Which side chains suit a minibinder on the T9SS sorting domain from Niastella caeni?

The target is a T9SS type A sorting domain-containing protein from Niastella caeni, and the sequence below may be just one domain of it. Domains of this kind typically mark proteins for export through the type IX secretion system. The binder is a 94-residue helical minibinder.

Target sequence: MPPEKLRVSNAPNPASVTTKIFYELPAYGRVSIKVFDMLGREVTTLVDAGKQAGFHSTDLDVASLQNGLYYYRIRVKTAKKIWVQTGKISVIK

Starting binder sequence: SVEEYFKKALSKEEVEEFSKEFSPSEVRFMSFATVYFKLAAKVLQDGRENAREYIRLLKELREARPKYISDPKTREEMGKKIEELIEKLEKLLQ

The predicted pose of the binder on its target:
Amino acid sequence: MPPEKLRVSNAPNPASVTTKIFYELPAYGRVSIKVFDMLGREVTTLVDAGKQAGFHSTDLDVASLQNGLYYYRIRVKTAKKIWVQTGKISVIK
Amino acid sequence: SVEEYFKKALSKEEVEEFSKEFSPSEVRFMSFATVYFKLAAKVLQDGRENAREYIRLLKELREARPKYISDPKTREEMGKKIEELIEKLEKLLQ
């Protein structure tokens, strides 16, 4: 049963090699997941695609990132609503 | 108020973990960046409905820069990013 709203989490955090961003969609939608440093500079785009309702995940490889705090932004556009959420990823090797 | 956002920016565990690797001033900037990103997401999500409130919070955040940001160049950069969000919201009110 899909959730009533977008649900997002990430683990492990802190991350040393890789981490996953988990997201559960309430409906089919266009998903964008981007990662930023503390100054708002885009580090990478992890997802930019249509996704069915339900559970999804994507990997972030942090091996090449400097230690520090990073942010991801997930934007989901469905037929009826746009959801925007952020999360933090602590990179500590 | 923006103070409520700062209280919740980094957990006690996050502060402890980051303090092992980073200076107090770096951890303060991490708190500032966390609040900035949270407000930026809110602007994108429902800025049309809440423009006046978010403008007020962003102006408070802009004024908080000296307390959280030691480096003048970083302070200027964050000021420009905050102003960009304020301008976006002001256009929604027109």
């Amino acid at each position: 049963m899909p959730p009533e709203k977008l649900r997002v989490s990430n683990a492990p955090n802190p991350a040393s090699v890789t981490t996953k961003i988990f997201y559960e969609l309430p409906a089919y939608g266009r998903v964008s997941i981007k990662v930023f440093d503390m100054l708002g500079r885009e580090v990478t785009t992890l997802v930019d695609a249509g996704k069915q309702a339900g559970f999804h995940s994507t990997d972030l490889d942090v091996a090449s990132l400097q230690n520090g705090l990073y942010y991801y932004r997930i934007r989901v556009k469905t037929a009826k609503k746009i959801w925007v959420q952020t999360g933090k990823i602590s990179v500590i090797k | 108020s923006v103070e409520e956002y700062f209280k919740k920016a980094l957990s006690k565990e996050e502060v402890e973990e980051f303090s092992k690797e980073f200076s107090p001033s770096e951890v303060r900037f991490m708190s500032f960046a966390t609040v900035y990103f949270k407000l930026a997401a809110k602007v994108l999500q429902d800025g049309r409905e809440n423009a006046r409130e978010y403008i007020r919070l962003l102006k408070e955040l802009r004024e908080a820069r000296p307390k959280y940001i030691s480096d003048p160049k970083t302070r200027e950069e964050m000021g420009k990013k905050i102003e960009e969000l304020i301008e976006k919201l002001e256009k929604l009110l027109q």

All the structures and binding effects discussed here were computed; none was measured in a lab.

The site is a face of β-strands with a loop beside it. The strands offer target residues Phe36, Leu69, Tyr71, Arg73, Trp83, Val84, Thr86 and Lys88, and the loop offers Met38 to Arg41. In the starting model, binder helix 3 crosses the middle. Its Met30, Ala33, Thr34 and Phe37 sit around target Met38 and Tyr71, and its Leu44 and Gln45 reach target Arg73, Trp83 and Val84. Helix 2 covers one edge, with Glu14 in a salt bridge to target Lys88 and Phe18 against target Leu69. Each round below changed one or two binder residues in the best design so far, which I call the parent.

Round 1 tried E26K, near the start of helix 3. It was predicted to bind much more tightly than the starting design, so Lys26 was carried forward. Glu26 had no lasting contact with the target, whereas Lys26 lay against target Met38. Lysine's long hydrocarbon stretch probably suits methionine, although one such contact seems little to account for so large a gain.

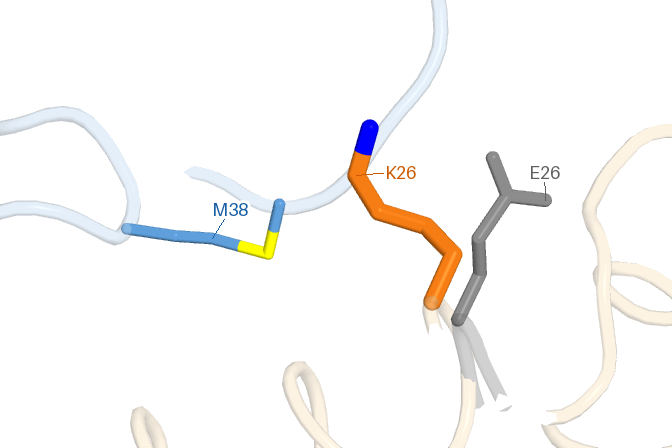
Close-up of E26K beside target Met38, with the old side chain in gray, the new one in orange and the target in blue. Throughout, dashed lines are the polar contacts of just the one model drawn; the text follows the consensus of the predictions, so the two can differ.

Round 2 combined L10Y/A33Y, one in the loop after helix 1 and one in the middle of helix 3. The pair was expected to reduce affinity sharply, and the parent stayed. Tyr10 touched target Leu69 and Lys88 more fully than Leu10 had. Tyr33 kept target Tyr71 but traded Met38 for Gly40, and the binder's Phe37 lost its own place on Gly40. Tyrosine is probably too bulky where alanine had fitted, though the model doesn't separate the two mutations.

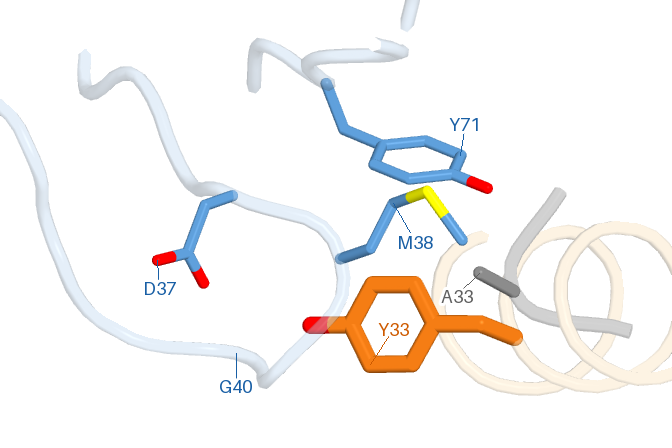
Close-up of A33Y with target residues Asp37, Met38, Gly40 and Tyr71.

Round 3 was Q45E alone, at the far end of helix 3. Predicted affinity hardly moved, so Gln45 stayed in the parent. The glutamine side chain had hydrogen bonds to the backbone of target Ile82 and Val84; glutamate held only the one to Val84, and still rested on Trp83 and Val84. Keeping that much of the contact may be why so little changed.

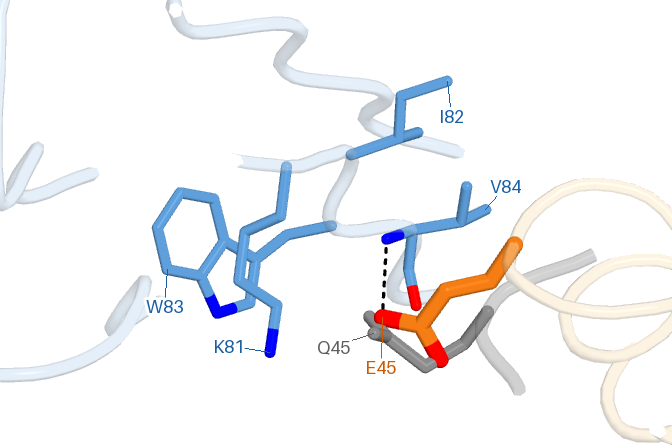
Close-up of Q45E with target residues Lys81, Ile82, Trp83 and Val84.

Round 4 paired the same Q45E with T74D, on helix 5. This design was predicted to bind more tightly than the parent, and both mutations were carried forward. Glu45 made the same contacts as in round 3. Thr74 had only grazed target Leu39, while Asp74 sat firmly against it, and the binder's Glu77 now touched Leu39 too. Since Q45E alone had done nothing noticeable, the gain points to T74D, or to the two together. An aspartate against a leucine is not an obvious improvement, so the contacts leave the reason open.

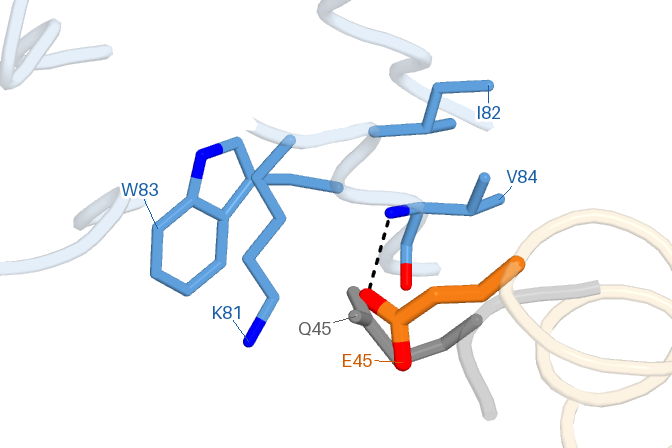
Close-up of Q45E, from the Q45E/T74D design, with target residues Lys81, Ile82, Trp83 and Val84.

Round 5 tested F29L/A33V, both on helix 3. The double mutant was expected to reduce affinity, and the parent was kept. Leu29 still covered target Met38 and Leu39, and Val33 still touched Met38 and Tyr71. Around them, Glu77 let go of Leu39, while the side chain of the binder's Lys81 gained a hydrogen bond to the backbone of Gly40. The added bulk of valine at position 33 may have fitted poorly, but this pair can't show which mutation did the harm.

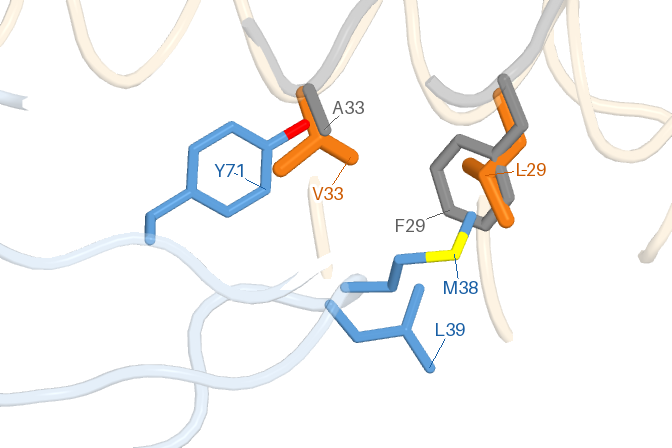
Close-up of F29L and A33V with target residues Met38, Leu39 and Tyr71.

Round 6 brought in two tyrosines, E21Y/F37Y, on helices 2 and 3. It was predicted to bind more weakly than the parent, which stayed in place. Tyr21 held the same spot on target Ile92 as Glu21. Phe37 had been lying across target Phe36, Gly40, Tyr71 and Thr86; Tyr37 kept only Phe36 and Tyr71, while its side chain gained hydrogen bonds to the backbone of Asp37 and Gly40. Those bonds perhaps did not repay the cost of putting a polar group in a greasy spot, if position 37 was the cause.

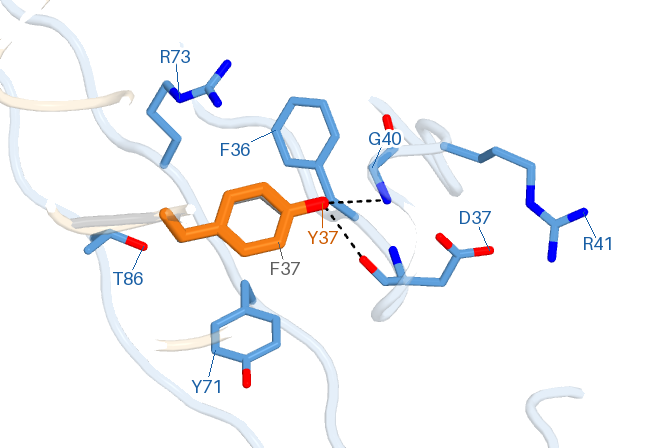
Close-up of F37Y with target residues Phe36, Asp37, Gly40, Arg41, Tyr71, Arg73 and Thr86.

Round 7 changed E45Y/K81E, at the end of helix 3 and on helix 5. Affinity was expected to fall a long way, and neither mutation was kept. In the parent, Glu45 rested on target Trp83 and Val84 and bonded to the backbone of Val84, while Lys81 lay on Gly40. The variant could not be placed reliably on the target, so there are no new contacts to read. Size changed at one position and charge at the other, and either could be responsible.

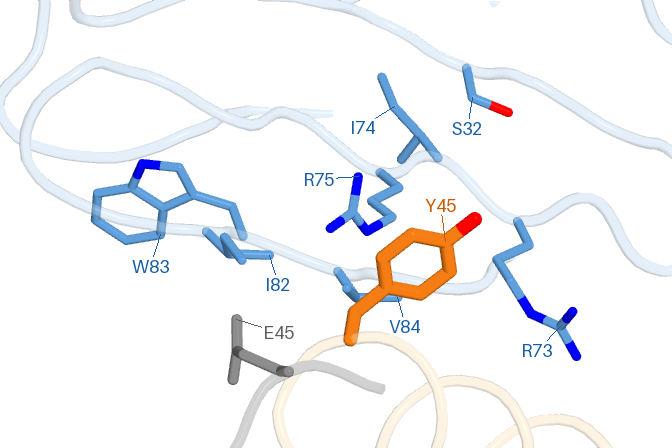
Close-up of E45Y, with the variant laid onto the earlier design's pose, near target residues Ser32, Arg73, Ile74, Arg75, Ile82, Trp83 and Val84.

Round 8 made K38Y/E77I, on helices 3 and 5. The prediction came out level with the parent, which was retained. Tyr38 brushed target Thr86 as lightly as the binder's Lys38 had. Glu77 had touched target Leu39 and formed a salt bridge with Arg41; Ile77 kept the leucine and lost the charge pair. A greasy side chain against Leu39 may have made up for the missing salt bridge.

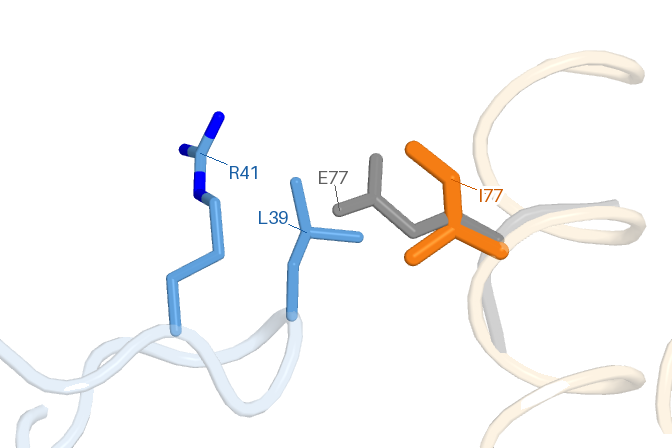
Close-up of E77I with target residues Leu39 and Arg41.

Round 9 was K81R alone, on helix 5. It was neither better nor worse in predicted binding, and Lys81 remained. Arg81 stayed on target Gly40, and its side chain added a hydrogen bond to the backbone of Leu39. Both residues are long and positively charged, which probably explains the similar result.

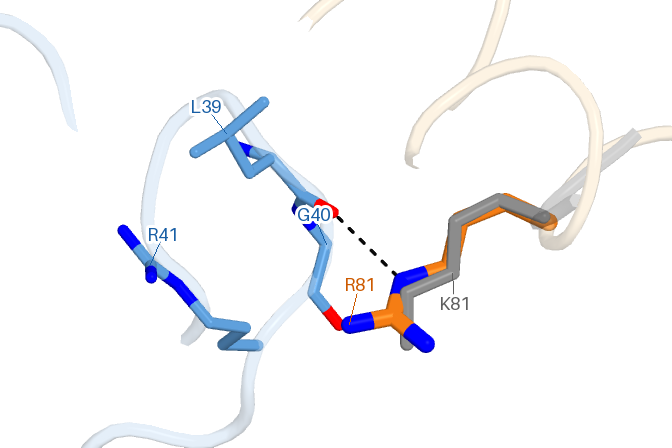
Close-up of K81R with target residues Leu39, Gly40 and Arg41.

Round 10 joined E17Q/F37L, on helices 2 and 3. The model expected much weaker binding, so the parent went on unchanged. Gln17 kept target Pro14 and added Ile92. Leu37 held on to Phe36 and Tyr71 but gave up Gly40 and Thr86, and the binder's Leu44 came away from Val84. Leucine is smaller than phenylalanine and not aromatic, so it likely fills this part of the site less well, though E17Q was not tested apart.

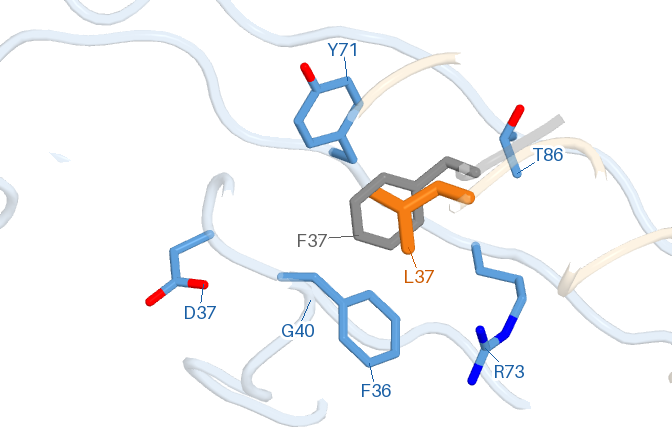
Close-up of F37L with target residues Phe36, Asp37, Gly40, Tyr71, Arg73 and Thr86.

Round 11 was M30L alone, on helix 3. This mutation is predicted to reduce affinity greatly, and Met30 stayed. Leu30 kept every contact of its own: target Met38, Leu69 and the bond from the binder's backbone to Tyr71. The losses were elsewhere, where Leu10 left Lys88, Glu21 left Ile92 and Phe37 left Thr86. Leucine's shorter, branched shape may not settle as well here, but the contacts don't account for the size of the drop.

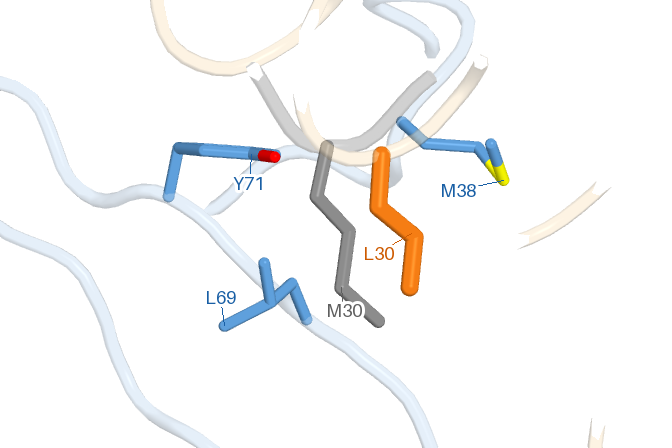
Close-up of M30L with target residues Met38, Leu69 and Tyr71.

Round 12 put in two large aromatics, A9F/F18W, on helices 1 and 2. Binding was predicted to be weaker, and the parent held. With Phe9, the hydrogen bond from the binder's backbone at position 9 to target Lys88 was gone, and the new ring found no steady partner. Trp18 stayed on Leu69 but exchanged Ser90 for Lys88. The bulk at position 9 may have pushed this edge of the binder away, though F18W could also have contributed.

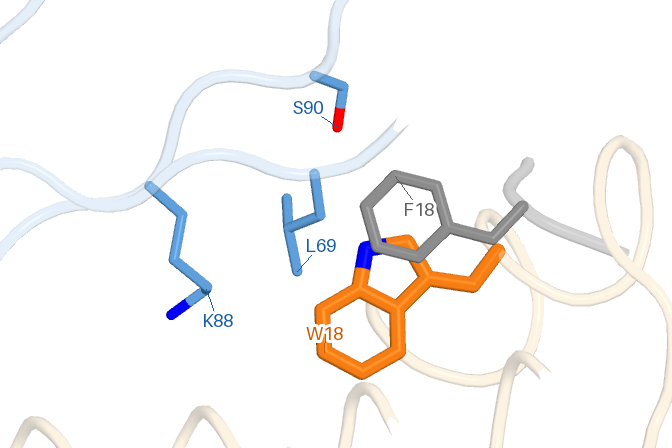
Close-up of F18W with target residues Leu69, Lys88 and Ser90.

Round 13 tried F29R/T34M, both on helix 3. The pair was expected to weaken binding severely, and it was dropped. Thr34 had bonded to target Tyr71 through both its backbone and its side chain, and had also rested on Tyr71 and Lys88; Met34 kept only Lys88. Arg29 merely skimmed Met38 and Leu39, which Phe29 had covered well. Methionine cannot replace threonine's hydroxyl, and a charged arginine is a poor match for two greasy residues, so either change could plausibly hurt.

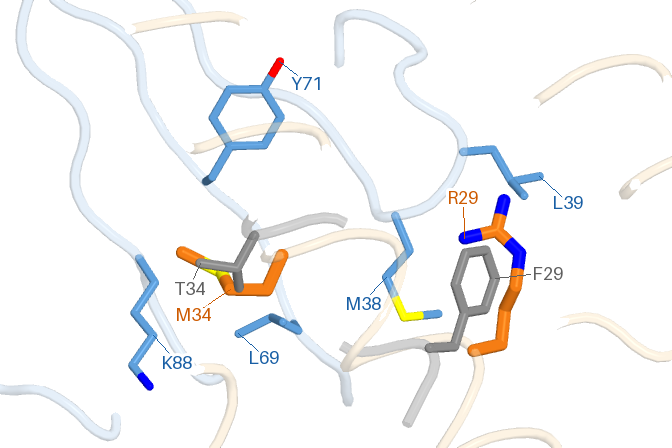
Close-up of T34M and F29R with target residues Met38, Leu39, Leu69, Tyr71 and Lys88.

Round 14 trimmed two leucines, L10A/L44A, in the first loop and near the end of helix 3. The result was a predicted loss of affinity, and both leucines stayed. Ala10 was left with a glancing touch on target Lys88. Ala44 still met Val84 but no longer reached Arg73. Smaller side chains cover less of the target, which is the likely reason, with the blame unshared between the two.

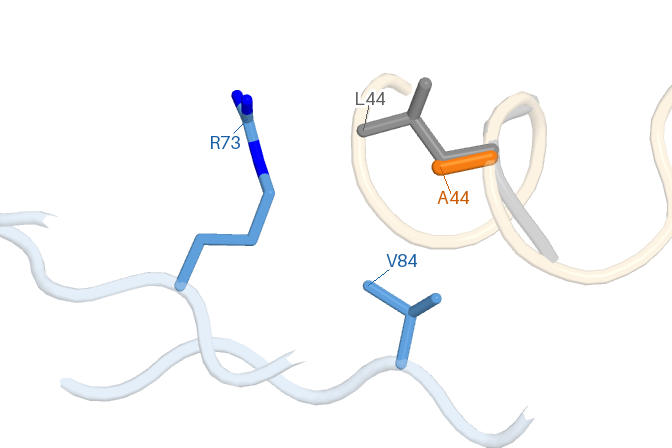
Close-up of L44A with target residues Arg73 and Val84.

Round 15 enlarged two positions with E21W/A41V, on helices 2 and 3. It is predicted to bind more weakly than the parent, which was kept. Trp21 stayed on target Ile92, and Val41 added Thr86 to Val84. Meanwhile Glu45 lost Trp83 and its bond to the backbone of Val84, and Leu10 lost Lys88. The extra bulk may have disturbed these neighbors, but from which side is unclear.

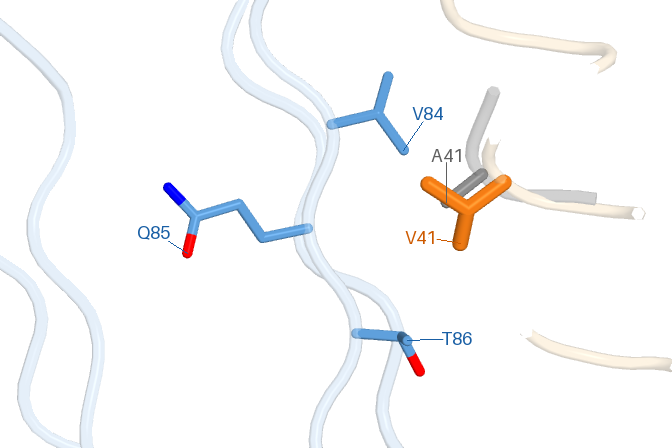
Close-up of A41V with target residues Val84, Gln85 and Thr86.

Round 16 combined A9N/E45Q, on helices 1 and 3. Predicted affinity dropped steeply, and the parent stayed as it was. Asn9 only skirted target Lys88, without the backbone hydrogen bond seen with Ala9. Gln45 kept Val84, including the bond to its backbone, but not Trp83. Glutamine and glutamate had scarcely differed in round 3, so the larger asparagine at position 9 is the likelier problem, though not a proven one.

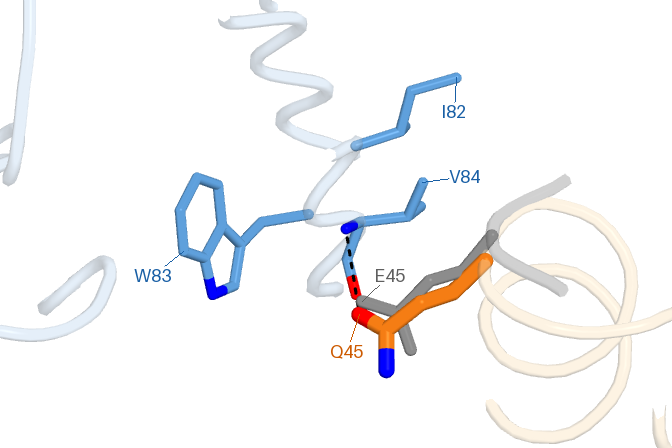
Close-up of E45Q with target residues Ile82, Trp83 and Val84.

Round 17 was A9W alone, on helix 1. It was expected to reduce affinity, so Ala9 remained. The backbone bond to target Lys88 disappeared, and Trp9 made no lasting contact of its own. Phe18 moved onto Lys88, while Leu10 left it and Phe22 left Asn67. Here the loss belongs to position 9 by itself, and tryptophan's size is the probable cause.

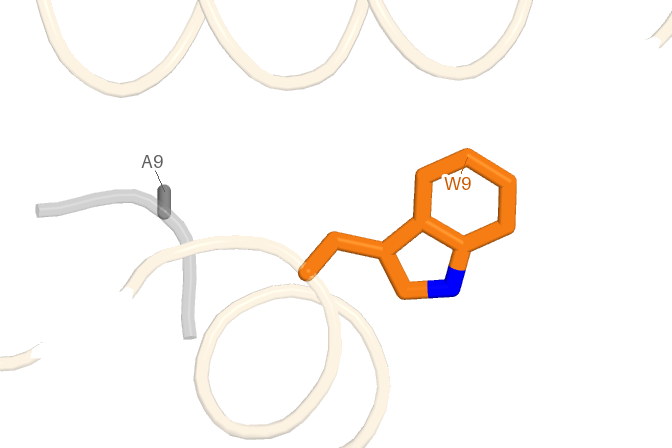
Close-up of A9W, with the old binder laid onto the new pose and no target residue close enough to be drawn.

Round 18 was F29I alone, on helix 3. The model saw no real difference in binding, and Phe29 was left in place. Ile29 kept target Met38 but not Leu39, and Glu77 shifted from Leu39 toward Arg41. A greasy side chain on Met38 may be most of what this position needs.

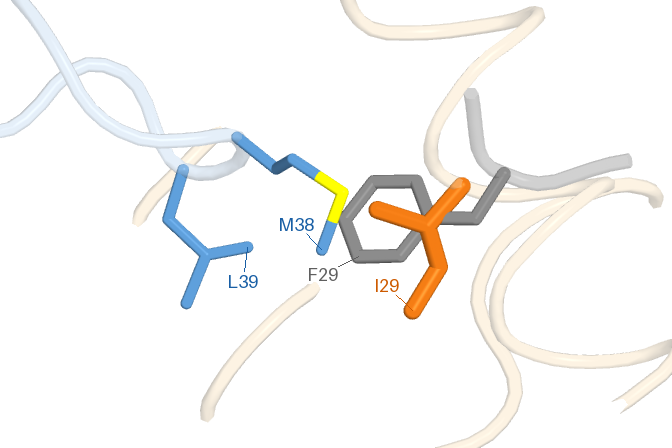
Close-up of F29I with target residues Met38 and Leu39.

Round 19 shortened two side chains, E14D/K81S, on helices 2 and 5. Much weaker binding was predicted, and the parent was not replaced. Asp14 kept the salt bridge to target Lys88 but no longer lay along it. Ser81 lost Gly40, though its side chain bonded to the backbone of Leu39. The backbone bond from Ala9 to Lys88 also vanished. Shorter side chains reach less far, which may be the common thread, but the two effects can't be told apart.

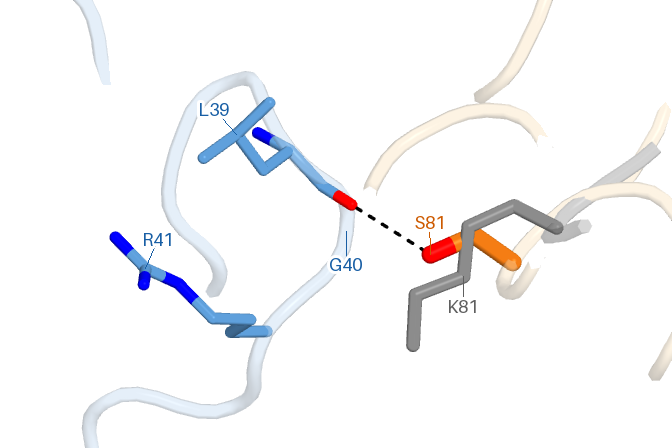
Close-up of K81S with target residues Leu39, Gly40 and Arg41.

The best design overall was therefore the one from round 4, which carries E26K/Q45E/T74D. It is predicted to bind far more tightly than the starting design.

Final binder sequence: SVEEYFKKALSKEEVEEFSKEFSPSKVRFMSFATVYFKLAAKVLEDGRENAREYIRLLKELREARPKYISDPKDREEMGKKIEELIEKLEKLLQ

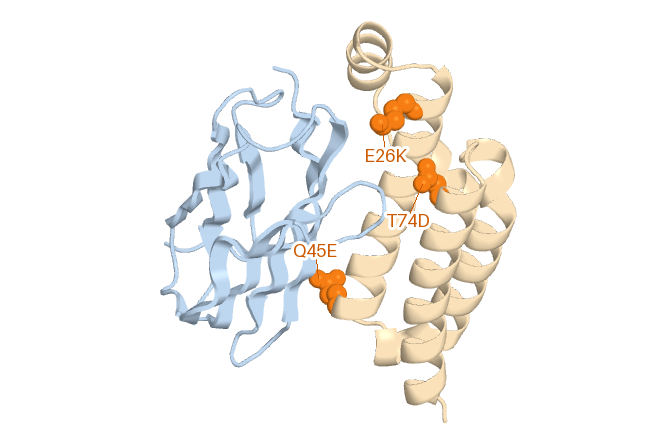
The whole final complex, with the target in pale blue, the binder in pale orange and the side chains that differ from the start as orange spheres.

So what does this target want from a binder? The predictions favor a helix laid over target Met38 and Tyr71, with a different demand at each position. Met30 is the clearest case, because even leucine, tested alone, was expected to cost a lot. At position 37 they favor phenylalanine, a large and purely greasy ring reaching Phe36, Gly40, Tyr71 and Thr86; tyrosine and leucine both came with losses, each alongside a second mutation. Position 33 appears to want something as small as alanine, since valine and tyrosine both appeared in weaker designs, again in pairs. Thr34, with its two bonds to Tyr71, looks worth keeping, though its only test was shared with F29R. Position 29 is more forgiving, as isoleucine did as well as phenylalanine, but arginine is a doubtful choice there.

At the edge near target Lys88, the predictions favor a small residue at position 9, where the binder's backbone can bond to that lysine. Tryptophan alone was harmful, and phenylalanine and asparagine appeared in weaker pairs. A full-length glutamate at position 14 seems a sensible partner for the same lysine, and leucines at 10 and 44 look better than alanines, with the doubt that comes from paired tests.

Around the loop, a lysine at 26 against target Met38 brought the largest predicted gain, and an aspartate at 74 near Leu39 probably helped. Position 77 accepted isoleucine in place of glutamate, at least alongside K38Y. Position 81 takes lysine or arginine equally; glutamate and serine there appeared only in much weaker pairs. At 45, glutamine and glutamate are close to interchangeable, while tyrosine is a risk. The broad caution is to avoid adding bulk where the helices already sit close, and to avoid trading greasy contacts at the center for polar ones.